The target is a polyketide cyclase from Alphaproteobacteria.

Target sequence: MSDSIAVHGSFTIERRYPTTPSKVFAACANPSLKRSWFADSDTHEVETYESDFRIGGAERLTYRFGPSSPFPGAELTNEGVYHDIVDQRRIVTSARMALQGKPISVALETIEIAGAGEETSLTCTFQGVFFEGADGPAMREQGWHDLLDRLGRALAS

Starting nanobody, numbered sequentially along the chain: DVQLVESGGGSVQAGGSLRLSCAASGRTSRNVLFAWFRQAPGKEREFVVAIFELFGFISYADSVKGRFTISVDNAKDTVYLQMNSLKPEDTAVYYCAAGEGIDFYDGGWQYWGLGTQVTVSS

Here is the predicted structure of the unmutated complex.
């Protein structure tokens, strides 16, 4: 349909973690560490998580919603590309999500990391467009809050 | 906001059929997911079926698969649950639920009706 109106939204989330910039960065850079907070969940089954962590490298996530979700078995794919990487400081990714093969969003995602005394500050900035079927900016923001809480727990272990 | 009003409940003998309706007002797009849940006396609310018509996705609980059918009439903004081959264990209050867009991280339902009683006697 030609009358669909894409929904645009952006948000910024800041967290402080009681650890070093190098450990926070490693949790974003190392595929097995990132999988643990970014992909793994009690509510869905990860089929594929791959990350070629370099400028121009791809990040791919495919998962299916679990039995407790509204749509058990539905497939979500997230396909990203790393556009900028500054060691222990910044990671910039574009990402395209699709539900059951139909694109639902495209976004630019910026992670910025800075030391703050004995803690590390992480700022996540999301800028995106949402199509029909998508969660929309408000739900996406809540999802990122939950992910960053999981990152905090992963860093504590 | 989506408002949901169920109707069509009642009493029926085992083996019979009922069709529940859920009128959904305030829906602004087809980006709305619908579900039916049920709660028997003294039991926790349980999932029955969900539909995201935009993607053609339907998921039934095992206990109702083959007997219940969900459908959506977009012109009337109404969700239907056709219940066939009813059993006494299907006795419950049936709730219509809705969500706007798929929730990747929580899977929660945002809107709920007040429910309609279904009683199946042996």
């Amino acid at each position: 349909m030609s009358d669909s109106i894409a929904v645009h939204g952006s948000f910024t989330i800041e967290r402080r973690y009681p650890t070093t910039p190098s450990k926070v960065f490693a949790a974003c850079a190392n595929p097995s560490l990132k999988r643990s907070w970014f992909a793994d969940s009690d509510t869905h089954e990860v089929e594929t998580y791959e990350s070629d962590f370099r400028i121009g490298g791809a990040e791919r996530l495919t998962y299916r919603f679990g039995p407790s979700s509204p749509f058990p078995g539905a497939e979500l794919t997230n396909e990203g590309v790393y556009h900028d990487i500054v060691d222990q400081r910044r990671i910039v990714t574009s990402a395209r999500m699709a539900l059951q093969g139909k694109p639902i969003s495209v976004a630019l995602e910026t992670i910025e990391i800075a030391g703050a005394g004995e803690e590390t500050s992480l700022t996540c900035t999301f800028q995106g467009v949402f199509f029909e079927g998508a969660d929309g900016p408000a739900m996406r923001e809540q999802g990122w809050h939950d992910l960053l809480d999981r990152l905090g727990r992963a860093l504590a272990s | 906001d989506v408002q949901l009003v169920e109707s069509g409940g009642g009493s029926v003998q085992a083996g019979g059929s009922l069709r529940l309706s859920c009128a959904a007002s305030g829906r602004t797009s087809r980006n709305v997911l619908f579900a039916w849940f049920r709660q028997a006396p003294g039991k926790e609310r349980e999932f029955v079926v969900a539909i995201f018509e935009l993607f053609g996705f339907i998921s039934y609980a095992d206990s109702v698969k083959g007997r219940f059918t969900i459908s959506v009439d977009n012109a009337k903004d109404t969700v239907y649950l056709q219940m066939n081959s009813l059993k006494p264990e299907d006795t419950a209050v049936y709730y219509c639920a809705a969500g706007e867009g798929i929730d990747f991280y929580d899977g929660g339902w945002q809107y709920w009706g007040l429910g309609t009683q279904v009683t199946v006697s042996s």

The structures and effects described here are computed predictions, and none has been checked by experiment.

## Design 1: Y105A

Y105A is expected to leave the complex about as strong as it was. The binder's Tyr105, in CDR3, rests against Gly143 on a target helix, while alanine only grazes the target's Asp146. The ring seems to contribute little in this pose, and the starting design remains the running best.

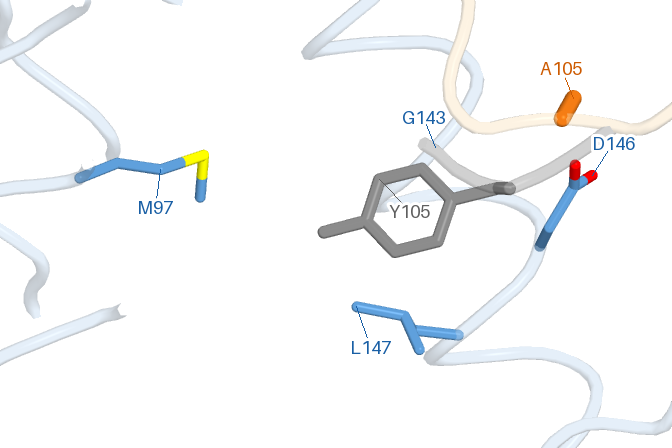
Y105A near target Gly143 and Asp146, with the old side chain in gray, the new one in orange and the target's residues in blue. In every panel, a dashed line is a polar contact in that particular model; a bond that most other predictions lack is treated as absent in the text.

## Design 2: L33I

With L33I, binding is likely to be comparable. In CDR1, leucine and isoleucine both pack against the target's loop residue Phe71. Moving the branch of a hydrophobic side chain preserves that contact, and Leu33 stays.

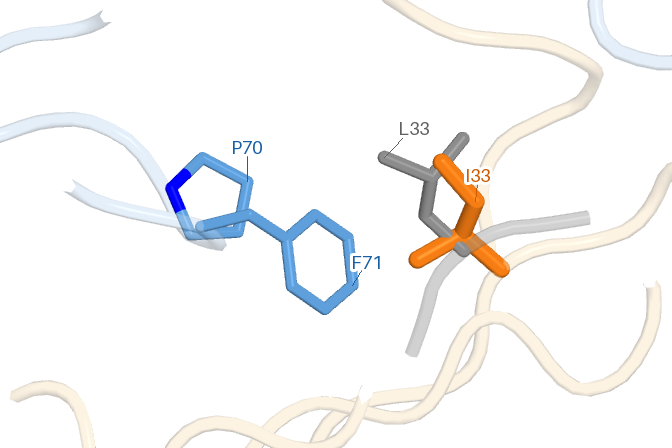
L33I beside target Pro70 and Phe71.

## Design 3: W109Y

The binder bearing W109Y is predicted to engage the target more tightly than the running best does. In CDR3, Trp109 lies against the target's Pro70. Tyrosine keeps that ring contact and adds a hydrogen bond to the proline's backbone, which plausibly outweighs the loss of a bond between the binder's Asn31 and the backbone of target Gly133. W109Y is carried forward.

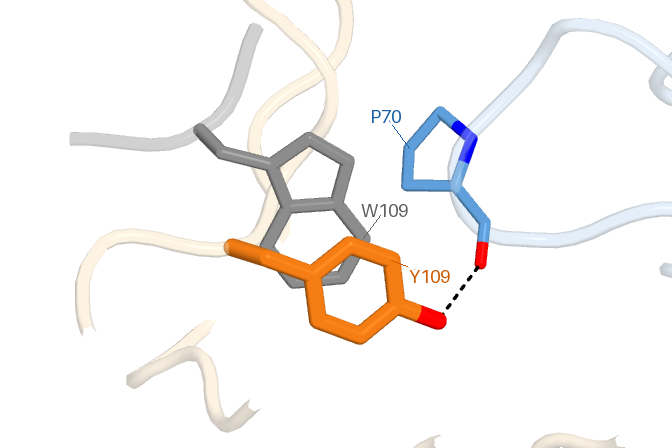
W109Y beside target Pro70.

## Design 4: F52L/F57Y

F52L/F57Y appears to improve predicted binding. Both positions are in CDR2. Leu52 packs against the target's Phe71, as phenylalanine did. Tyr57 keeps the old ring's contacts with target Phe71, Ala74 and Gln100, and now also hydrogen-bonds to the backbone of Phe71 and Pro72.

Elsewhere, the binder's Val32 gains contact with target Gly133, while its Phe47 and Ser59 let go of target Pro72. The new hydroxyl is a tempting explanation, but the mutations arrive together, so neither can take the credit. Both join the running best.

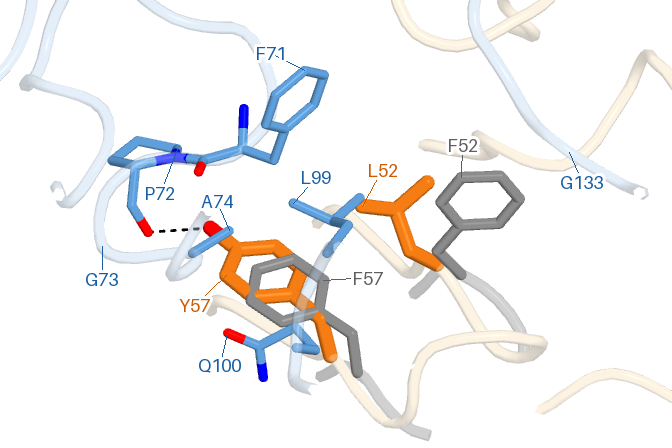
F52L/F57Y with target Phe71, Pro72, Ala74 and Gln100.

## Design 5: S29L

For S29L, the predicted affinity goes down. Ser29 in CDR1 hydrogen-bonds to the target's Asp3. Leucine has no hydroxyl to offer the carboxylate and finds no lasting contact of its own. The binder's Val32 and Phe104 also lose touch with target Gly133 and Met97, respectively, suggesting a wider shift. Ser29 stays.

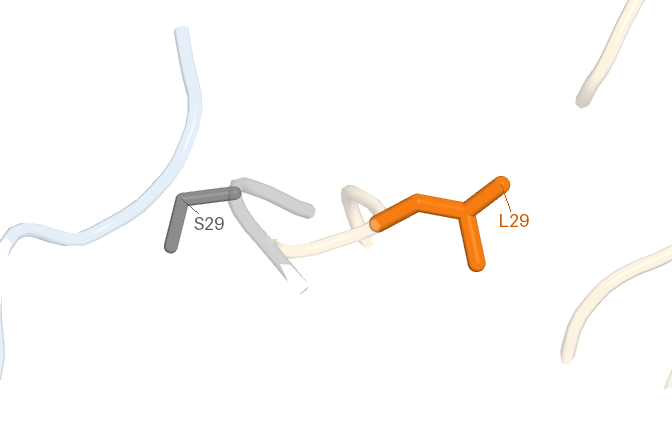
S29L, with the old binder laid onto the new pose and no target residue close enough to be drawn.

## Design 6: L33I/I102V/D103E/F104H

L33I/I102V/D103E/F104H is expected to weaken the complex greatly. The model cannot place this binder with confidence, so only the old contacts can guide us.

In the running best, Leu33 touches target Pro70 and Phe71. In CDR3, Ile102 meets target Phe71, Leu99 and Gly133, Asp103 meets Met139, and Phe104 covers a patch including the target's Phe65, Leu76, Met97 and Ile104. A polar histidine may suit that greasy surface poorly, though its effect is not isolated. The set is dropped.

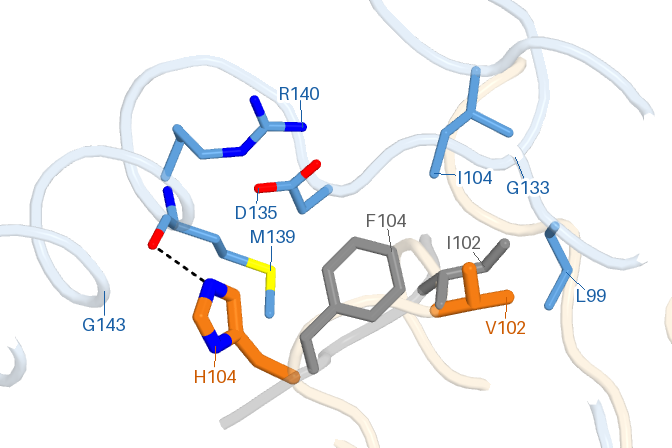
The I102V and F104H mutations, with target Leu99, Ile104, Gly133 and Asp135.

## Design 7: I102Q

If I102Q is made, binding is likely to be far poorer. The binder's Ile102 fits against the target's hydrophobic Phe71 and Leu99. Glutamine leaves them and hydrogen-bonds to the backbone of target Asp135, while the binder's Phe104 loses its contact with that residue. A new polar bond apparently cannot repay the lost packing, and Ile102 stays.

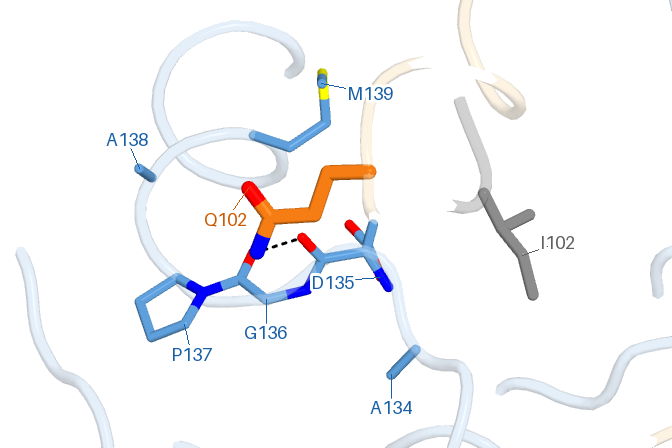
I102Q near target Ala134, Asp135 and Met139, with the old binder laid onto the new pose.

## Design 8: E53D/I102V/D103N/G108N

The binder bearing E53D/I102V/D103N/G108N is predicted to hold the target less tightly than the running best does. Position 53, in CDR2, has no lasting contact either way. In CDR3, Val102 retains target Phe71 and Leu99 and forms a backbone-to-backbone hydrogen bond with Gly133. Asn103 meets target Met139 as aspartate did, and Asn108, like glycine, only brushes Pro70.

The binder's Tyr57 also shifts a backbone bond from target Phe71 to Ala74. These modest changes do not explain the decline, and none of the mutations is kept.

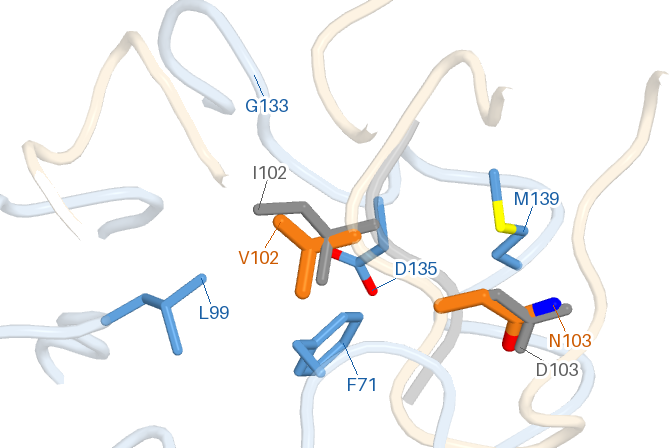
The I102V and D103N mutations, with target Phe71, Leu99, Gly133 and Met139.

## Design 9: T28V/F55D/Y105V/G107S

T28V/F55D/Y105V/G107S appears to impair predicted binding severely, leaving no reliable pose. Beforehand, the binder's Thr28 and Gly107 hardly reach the target, and Tyr105 rests on target Gly143.

Phe55 in CDR2 is much more involved, lying across the target's Leu99, Gln100, Lys102, Ile104 and Gly133. Replacing that broad ring with a small, charged aspartate is a plausible cause, but the other mutations may share the blame. The running best stands.

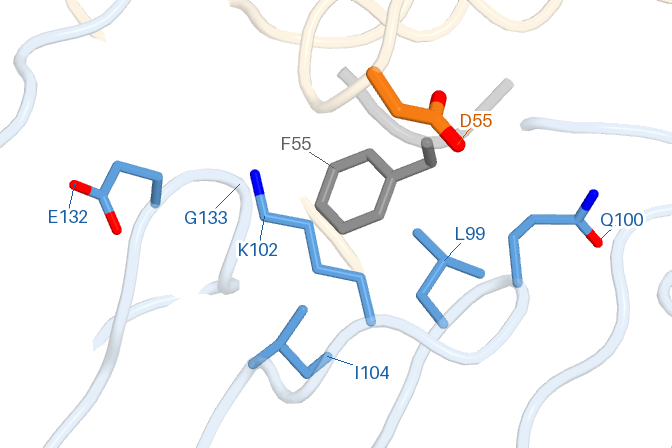
The F55D mutation, with target Leu99, Gln100, Lys102 and Ile104.

## Design 10: I102V

With I102V alone, the predicted affinity falls. Valine still packs against the target's Phe71 and Leu99, but it is a methylene shorter than isoleucine and the contact with Gly133 disappears. In this setting it probably fills the space less well, so the binder keeps Ile102.

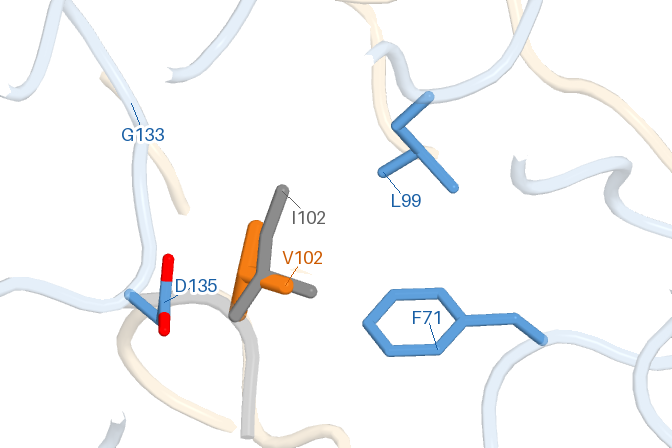
I102V with target Phe71, Leu99 and Gly133.

## Design 11: G107Q

G107Q is expected to leave the strength of the complex essentially unchanged. Gly107 in CDR3 skims the target's Pro70, and glutamine merely skims Ser68 as well. The binder's Ile102 picks up a contact with target Ile104, to no evident benefit. There seems to be room at position 107 but little to grip, and the mutation is not kept.

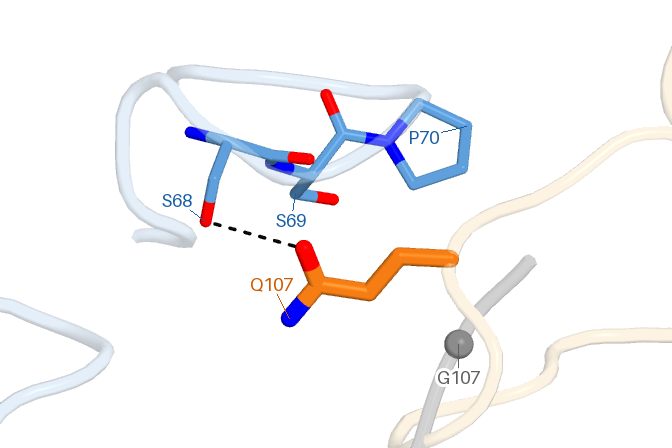
G107Q beside target Ser68, Ser69 and Pro70.

## Design 12: G101R/I102V/F104L/G107N

With G101R/I102V/F104L/G107N, all in CDR3, binding is likely to be better. Where Gly101 hardly touched the target, arginine packs against Asp135 and Met139, bringing a positive charge near an acidic residue. Val102 holds target Phe71 and Leu99, adds Ala134, and bonds backbone to backbone with Gly133. Leu104 covers less than phenylalanine did, keeping target Leu76 and Asp135, and Asn107 makes no steady contact.

Elsewhere, the binder's Phe47 and Ser59 regain target Pro72, and Tyr57 moves a backbone bond from target Phe71 to Ala74. Since I102V alone was unfavorable, its companions probably compensate for it or change how it fits, though we cannot say which matters most. The whole set enters the running best.

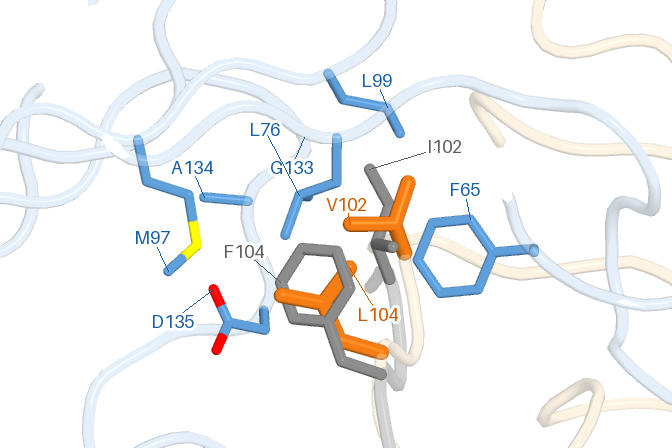
The I102V and F104L mutations, with target Leu76, Leu99, Gly133, Ala134 and Asp135.

## Design 13: G108N

The binder bearing G108N is predicted to engage the target less tightly than the running best does. Both residues only brush the target's Pro70, so the contacts offer no explanation. Glycine may allow a CDR3 backbone shape that asparagine adopts less easily. Gly108 stays.

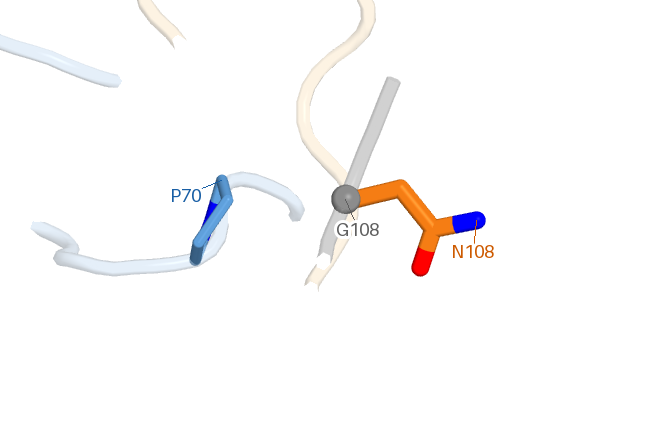
G108N beside target Pro70.

## Design 14: L33Q

L33Q appears to improve binding in the model. This is surprising, because the binder's Leu33 packs against target Phe71, whereas glutamine only grazes Pro70 and Phe71.

In CDR3, Arg101 and Asp103 leave the target's Met139, and Asp103 settles against Pro70. The gain may come from this rearrangement, though the contacts do not establish that. L33Q is carried forward.

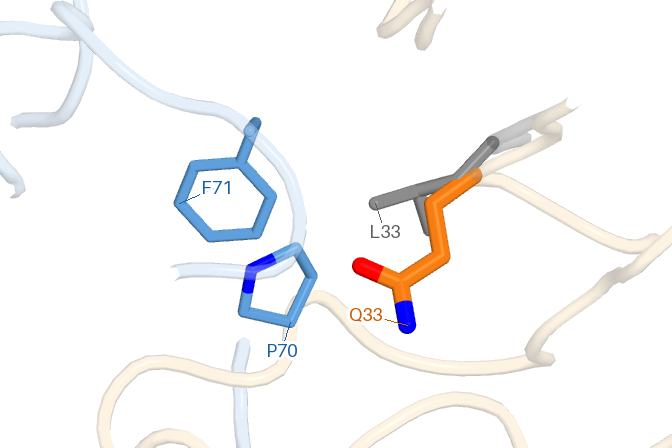
L33Q beside target Pro70 and Phe71.

## Design 15: Y105F

For Y105F, the predicted affinity drops. By now the binder's Tyr105 hydrogen-bonds to the target's Asp135 and Arg140 and packs against Met139 and Gly143. Phenylalanine keeps the packing on Met139 and Gly143 but, lacking the hydroxyl, loses the bonds.

The starting pose had no such bonds, which may be why alanine was tolerated there. What a side chain is worth can change as the interface develops. Tyr105 stays.

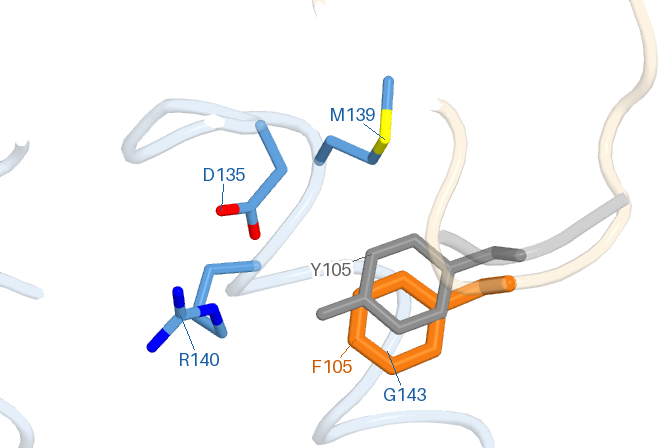
Y105F with target Asp135, Met139, Arg140 and Gly143.

## Design 16: F55I/Y57F/L104V/N107W

F55I/Y57F/L104V/N107W is expected to weaken the complex sharply, and no trustworthy pose emerges. F55I removes the ring lying on target Leu99, Lys102 and Ile104. Y57F removes the hydroxyl from a residue that bonds to the target backbone from Pro72 to Ala74. L104V shortens a side chain touching target Phe65 and Leu76, and N107W adds bulk where there was little contact. Any of these could contribute, and all are discarded.

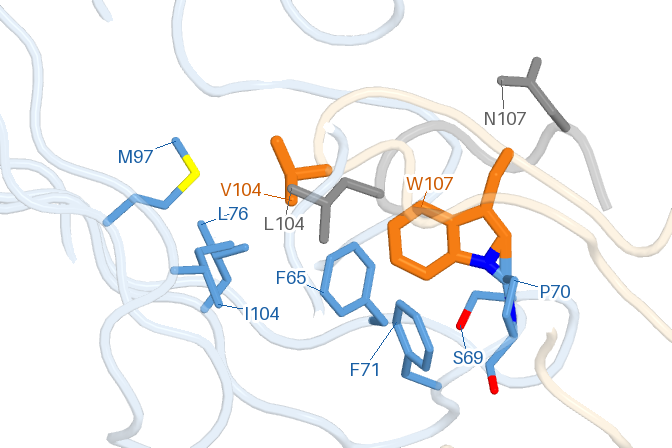
The L104V and N107W mutations, with target Phe65, Pro70, Phe71 and Leu76.

## Design 17: E53D/D103N/D106G/G108N

If E53D/D103N/D106G/G108N is made, binding is likely to be poorer. The binder's position 53 still has no steady partner. Asn103 moves from target Pro70 to Met139, Gly106 gives up the aspartate's packing on target Ser69, and Asn108 only brushes Pro70. Loosening the hold on this target loop may hurt, but G108N was already unfavorable alone and could account for the result. The running best is unchanged.

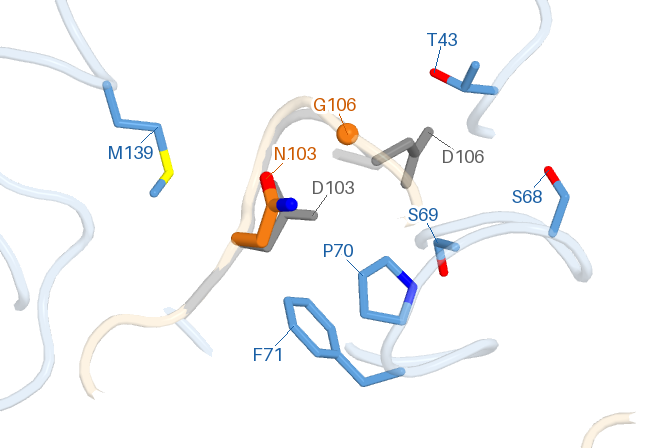
The D103N and D106G mutations, with target Ser69, Pro70 and Met139.

## What the target wants

The best design overall is design 14, which carries L33Q/F52L/F57Y/G101R/I102V/F104L/G107N/W109Y. It is predicted to bind far better than the starting nanobody, with a confidently modelled interface.

Final sequence: DVQLVESGGGSVQAGGSLRLSCAASGRTSRNVQFAWFRQAPGKEREFVVAILELFGYISYADSVKGRFTISVDNAKDTVYLQMNSLKPEDTAVYYCAAGERVDLYDNGYQYWGLGTQVTVSS

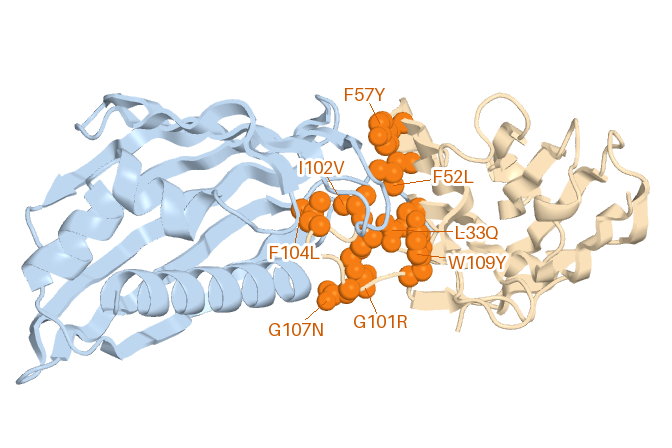
The whole final complex, with the target in pale blue, the binder in pale orange and the side chains that differ from the start as orange spheres.

The predictions favor hydrophobic side chains over the target's nonpolar surface. The binder's Leu52 and Val102 meet target Phe71, its Phe55 covers target Leu99, Lys102 and Ile104, and its Leu104 meets target Phe65 and Leu76. Position 102 favors an aliphatic residue, with valine succeeding only alongside other CDR3 changes, including Arg101 next to target Asp135.

They also favor tyrosines wherever a ring can pack and hydrogen-bond at once. The binder's Tyr109 reaches the backbone of target Pro70, its Tyr57 the backbone from Pro72 to Ala74, and its Tyr105 the target's Asp135 and Arg140. At the margins, the models prefer glutamine at binder position 33, serine at 29 and glycine at 108, while 107 is more permissive.

The clearest things to avoid, by these predictions, are a polar glutamine at binder position 102, leucine at 29, asparagine at 108, and losing the hydroxyl at 105 once it has partners. Replacing Phe55 or putting histidine at 104 also looks risky, although that evidence comes only from combined mutations.